The target is a DUF1465 family protein from Sphingomonas.

Target sequence: MHRHLIESVYSEAMVLADEMRHYCEHQSPIDAAHLDPMTGVLLSCESLRLTTRLMHLLAWLLGHRAWAAGEVDSGPGRLPALPETSDSVRLRLPDAARALIAIGEALYRRAGALDVAMIAGPRPASPARALQQRLAVDLRG

Starting nanobody (VHH), numbered sequentially along the chain: QVQLVESGGGLVQAGGSLRLSCAASGSISSAYRMGWYRQAPGKQRELVAAIILGDYTAYADSVKGRFTLSRDNAKNTVYLQMNSLKPEDTAVYYCNVRNGDEYWGQGTQVTVSS

All structures and outcomes here are computed, so each verdict reflects a prediction of the interface and not a laboratory measurement.

Trial 1 makes the swap T57S in CDR2, and the variant comes out level with the starting design in the prediction. Binder Thr57 only grazes target Asp95, and serine has similarly faint contact with target Asp95 and Ala99. The methyl group that is removed seems to do little at this edge of the interface. The starting design remains the running best.

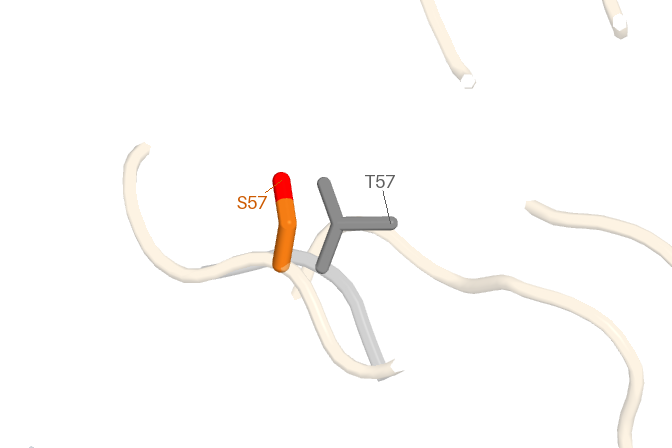
T57S, with no target residue near enough to draw; in the close-ups the old side chain is gray, the new one orange and target residues blue. Only one of the repeated predictions is pictured each time, with dashes for its possible hydrogen bonds; the text goes by what most predictions agree on, which may be fewer bonds.

Trial 2 introduces Y56H, also in CDR2, which comes out ahead in the prediction. Binder Tyr56 lies against target Ala102 and Ile103, whereas histidine keeps only the contact with Ile103. A smaller ring may sit more comfortably on this nonpolar patch of helix, although the contacts themselves do not account for the gain. Y56H is carried forward.

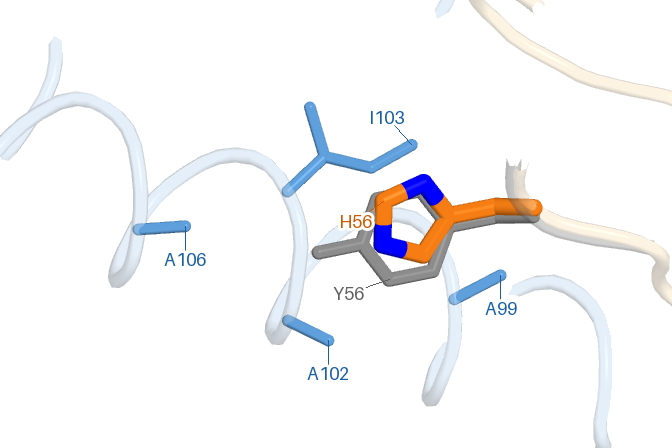
Y56H with target Ala99, Ala102, Ile103 and Ala106.

In trial 3, R98E in CDR3 leaves the design behind the running best in the prediction. Binder Arg98 forms salt bridges with target Asp18 and Glu19 and rests against His22, while lying close to the like charge of target Arg21. Glutamate reverses this pattern: it pairs with Arg21 and hydrogen bonds to His22, but now has Asp18 as a like-charged neighbor.

New contacts appear elsewhere, from binder Tyr37, Gln44 and Ile52 to target His22, Ile30 and Glu19, respectively, without making up the difference. The inference is that complementing the acidic residues matters more here than complementing Arg21. Arginine stays.

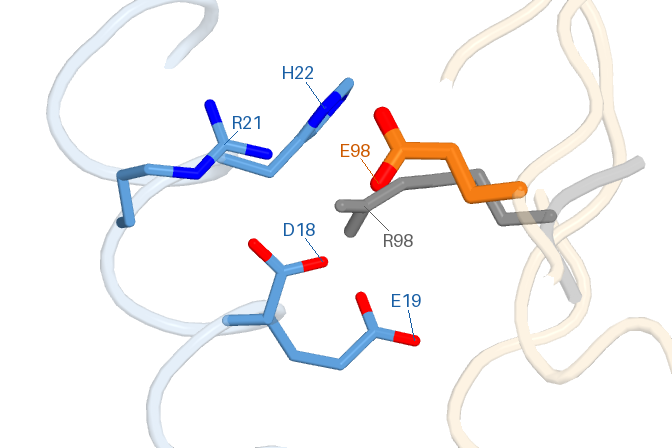
R98E with target Asp18, Glu19, Arg21 and His22.

Trial 4 tests A58V in CDR2, and the prediction puts it ahead. Binder Ala58 touches target Ala96, and the branched valine reaches both Ala96 and Asp95. Nearby, binder Ile52 gains contact with target Leu100, and binder Leu53 with target Glu19. The extra nonpolar bulk probably fills space that alanine leaves open and helps the whole loop settle against the target. A58V joins Y56H in the running best.

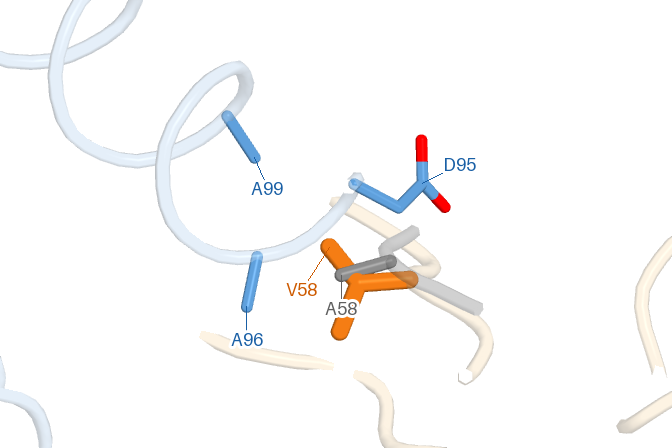
A58V with target Asp95, Ala96 and Ala99.

With Y32L in CDR1, trial 5 comes out far behind in the prediction. In the running best, binder Tyr32 lies against target Val15 and Glu19 and hydrogen bonds to Asp18. The leucine variant cannot be placed on the target with confidence, so there are no new contacts to compare. Leucine could suit Val15, but it has no polar group to offer the acidic residues beside it, which is a plausible reason for the loss. The swap is dropped.

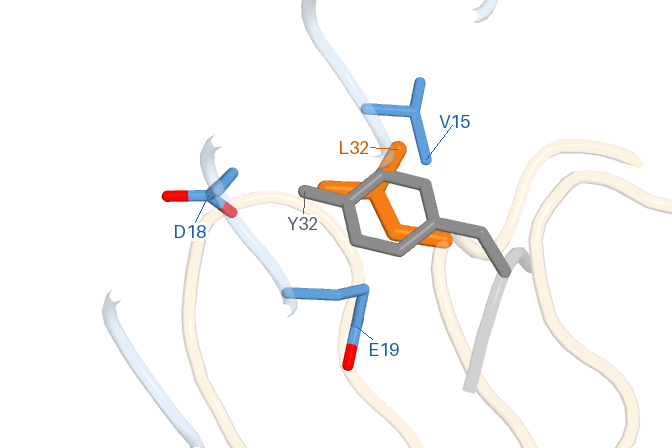
Y32L with target Val15, Asp18 and Glu19.

Trial 6 returns to binder position 58 with V58M, and the prediction shows little difference from the running best. Methionine keeps the contact with target Ala96 but gives up the one valine makes with Asp95. Around it, contacts are exchanged. Binder Ile52 moves from target Leu100 to Glu19, binder Leu53 leaves target Leu16 and Glu19 and picks up Glu12, and binder Asp61 meets target Pro94.

These changes appear to cancel, suggesting that the site accepts more than one nonpolar shape larger than alanine. Valine is retained.

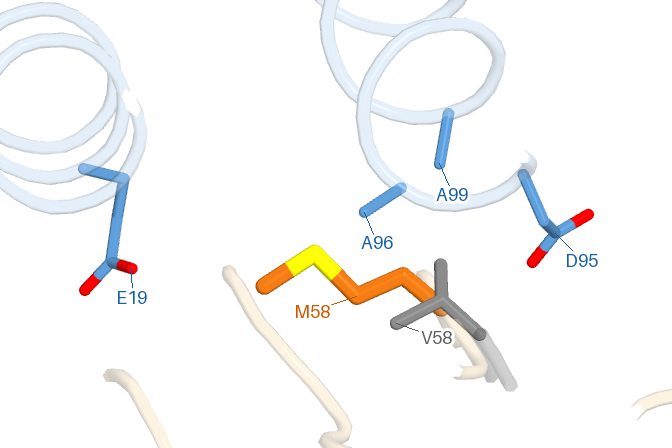
V58M with target Glu19, Asp95, Ala96 and Ala99.

The swap in trial 7 is I52N, in CDR2, and it falls far behind in the prediction. Binder Ile52 nestles against target Leu100 and Ile103, and with asparagine in its place the model finds no reliable arrangement of the complex. An amide on this hydrophobic surface would lose contact with water and find few hydrogen-bonding partners in return. That cost, together with the loss of isoleucine's close fit, likely explains the result. Isoleucine stays.

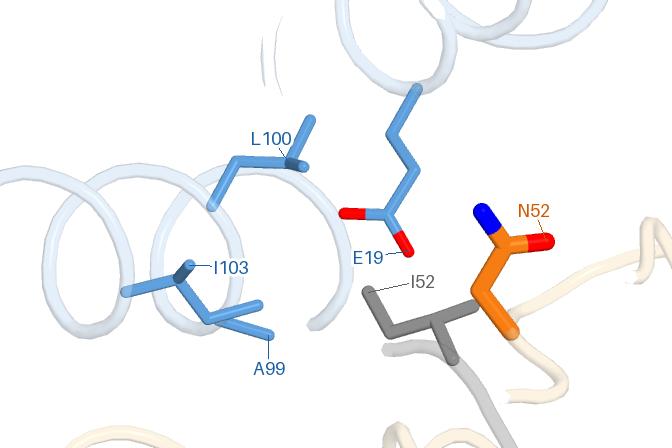
I52N with target Glu19, Ala99, Leu100 and Ile103.

Trial 8 combines Y32R/T57S, and the pair comes out well behind in the prediction, by a large margin. Binder Arg32 keeps tyrosine's contact with target Val15, but loses both the contact with Glu19 and the hydrogen bond to Asp18. Despite its charge, it forms no salt bridge with either. Binder Ser57 has no lasting contact with the target.

The nanobody also shifts on the surface. Binder Arg33 loses its hydrogen bond and packing with target His22, and binder Glu46 leaves target Ile30. In exchange, binder Gln44 hydrogen bonds to and rests on target His34, and binder Val58 reaches target Ala99. Because T57S alone made little difference on the starting design, Y32R is the likelier cause, though it is not tested by itself. Neither swap is kept.

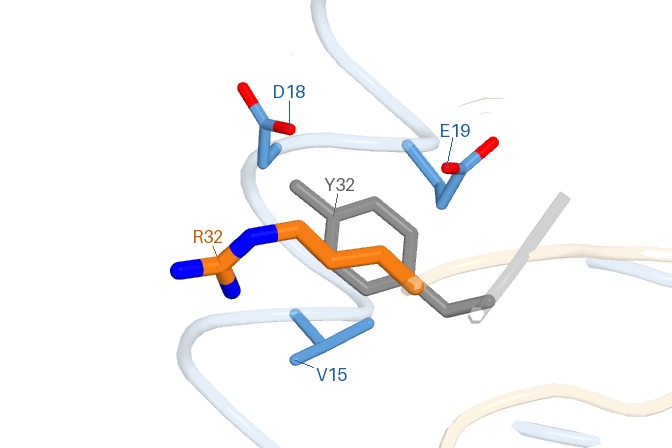
Y32R with target Val15, Asp18 and Glu19.

Trial 9 pairs I52L/Y59L in CDR2, and the prediction places the variant far behind the running best. Where binder Ile52 sits firmly on target Leu100 and Ile103, leucine only brushes these residues, along with Glu19 and Ala99. Binder Tyr59 has a backbone hydrogen bond to target Asp95, which dwindles to a faint contact with Leu59. The loosening spreads: binder Arg33 no longer rests on target His22, binder Glu46 loses target Ile30, and binder Leu47 loses its backbone hydrogen bond to target Gln27.

Leucine is about as hydrophobic as isoleucine, so shape may matter at position 52. The tyrosine side chain may equally help hold the backbone in place at position 59. The effects cannot be separated, and both swaps are discarded.

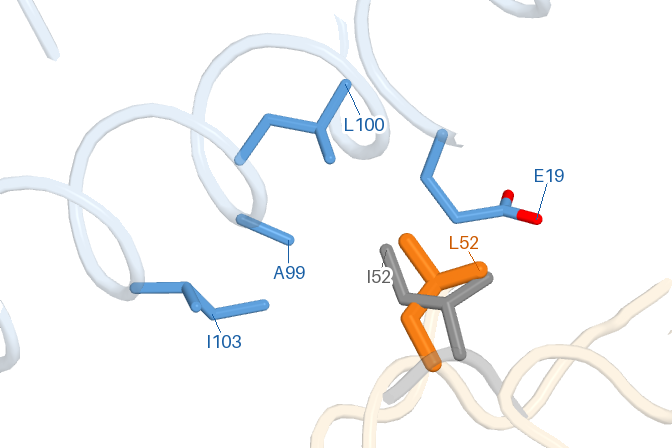
I52L with target Glu19, Ala99, Leu100 and Ile103.

In trial 10, R98K in CDR3 comes out ahead in the prediction. At this stage binder Arg98 forms a salt bridge with target Asp18 and lies near target Arg21, and lysine does the same. The contacts therefore do not explain the improvement. Lysine's smaller charged group may be easier to accommodate beside Arg21 while still supplying the positive charge that glutamate removed. R98K enters the running best.

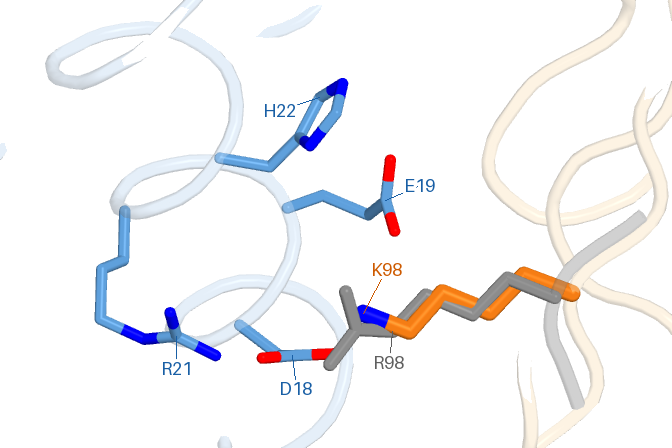
R98K with target Asp18, Glu19, Arg21 and His22.

Trial 11 makes the swap M34V in CDR1, which comes out about even in the prediction. Neither methionine nor valine at this binder position has any persistent contact with the target. This side chain usually points into the core of a nanobody, where an exchange of nonpolar residues could leave the interface undisturbed. The running best keeps Met34.

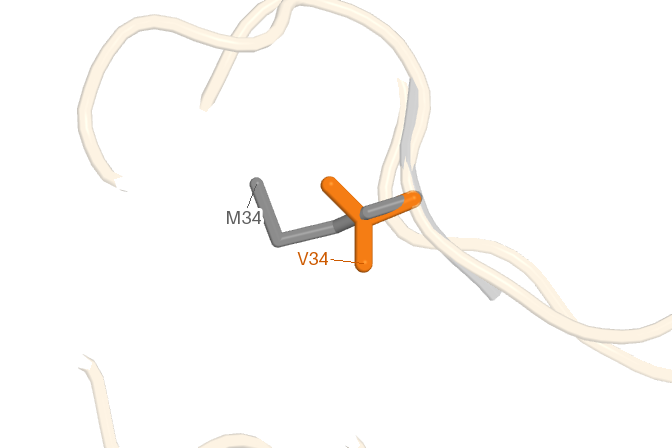
M34V, with no target residue near enough to draw.

Trial 12 joins swaps in CDR1 and CDR3, Y32Q/N99D, and together they move the design ahead in the prediction. Binder Gln32 preserves tyrosine's packing on target Val15 and Glu19 and its hydrogen bond to Asp18, and adds a hydrogen bond to Glu19. Binder position 99 makes no consistent contact as either asparagine or aspartate. Elsewhere, binder Ile52 loses contact with target Ile103.

Glutamine's methylene groups can lie against the helix while its amide donates hydrogen bonds to the acids, which fits the poorer results with leucine and arginine, where no bond to Asp18 is seen. An indirect effect of N99D remains possible, so the gain belongs to the pair. Both swaps are carried forward.

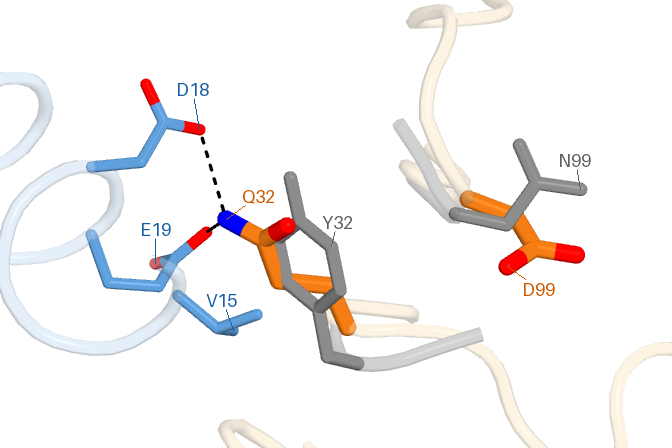
Y32Q/N99D with target Val15, Asp18 and Glu19.

For R33A in CDR1, tested in trial 13, the prediction comes out far behind. Binder Arg33 lies along target Glu19 and His22, forming a salt bridge with the glutamate and a hydrogen bond to the histidine. The alanine variant has no dependable placement on the target. Cutting the side chain back to a methyl group removes its charge, hydrogen-bond donors and reach at once, which suggests that Arg33 is an anchor. The swap is not adopted.

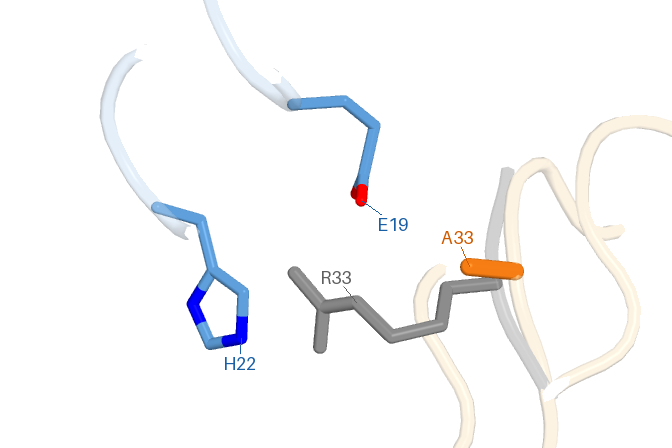
R33A, laid onto the earlier design's pose, with target Glu19 and His22.

Trial 14 tries R33L at the same position, and it too trails far behind the running best in the prediction. Again the model cannot settle on how the nanobody sits. Leucine offers more nonpolar surface than alanine, but cannot reproduce arginine's salt bridge to target Glu19 or its hydrogen bond to target His22. Taken together, the variants imply that moderate bulk is no substitute for a long, charged side chain here. Arg33 is kept.

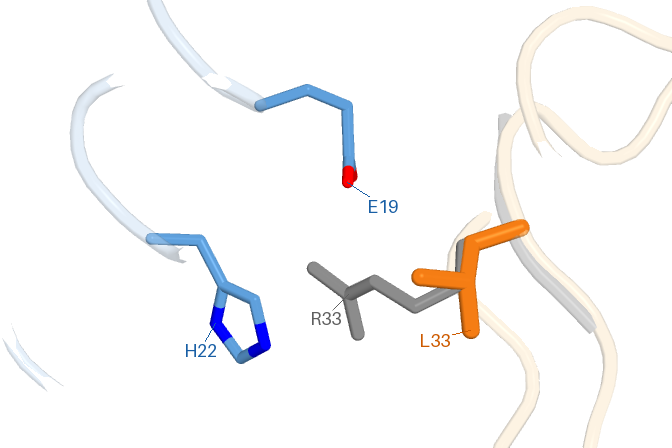
R33L, laid onto the earlier design's pose, with target Glu19 and His22.

Trial 15 introduces E102I in CDR3, which comes out far behind in the prediction. Binder Glu102 makes only glancing contact with target His22, yet the isoleucine variant yields no trustworthy model of the complex. So slight a contact does not explain so large a loss. The glutamate may support the conformation or charge balance of CDR3, but this is conjecture. The running best is unchanged.

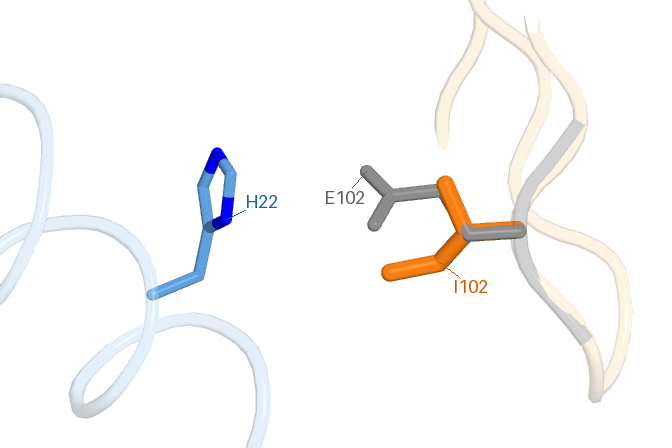
E102I, laid onto the earlier design's pose, with target His22.

The best design overall is that of trial 12, carrying Y32Q/Y56H/A58V/R98K/N99D. It comes out far ahead of the starting nanobody in the prediction, and its interface is modelled with confidence.

Final sequence: QVQLVESGGGLVQAGGSLRLSCAASGSISSAQRMGWYRQAPGKQRELVAAIILGDHTVYADSVKGRFTLSRDNAKNTVYLQMNSLKPEDTAVYYCNVKDGDEYWGQGTQVTVSS

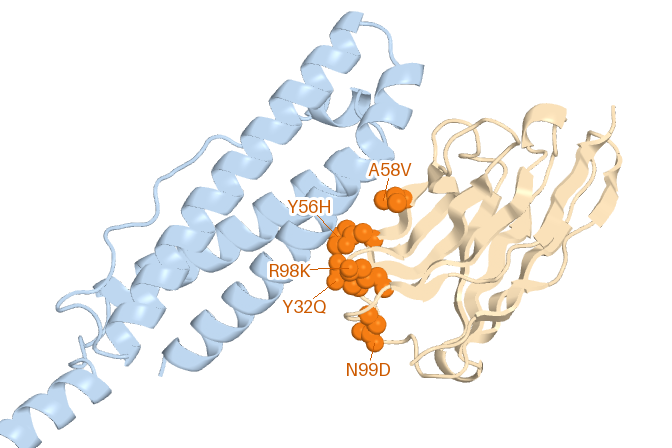
The whole final complex, with the target in pale blue, the binder in pale orange and the side chains that differ from the start as orange spheres.

The predictions favor a binder that meets target Asp18, Glu19 and His22 with positive charges and hydrogen-bond donors. Arginine at binder position 33 engages Glu19 and His22, and lysine at 98 pairs with Asp18. Position 32 suits a neutral side chain that can both lie on target Val15 and hydrogen bond to the acids, as glutamine or tyrosine does.

For the nonpolar surface alongside, the predictions favor closely fitted CDR2 side chains: Ile52 on target Leu100, Leu53 across target Val15, Leu16 and Ile103, His56 on target Ile103, and valine or methionine at 58 on target Ala96. Other binder residues extend the modelled interface, though none is tested singly. Tyr37 hydrogen bonds to target His22, Glu46 rests on target Ile30, Leu47 and Tyr59 make backbone hydrogen bonds to target Gln27 and Asp95, respectively, and Lys64 forms a salt bridge with target Asp95.

On the binder, the predictions argue against alanine or leucine at 33, leucine at 32, glutamate at 98, asparagine at 52 and isoleucine at 102, as well as the combinations Y32R/T57S and I52L/Y59L. Conservative single swaps at positions 34 and 57 make little predicted difference.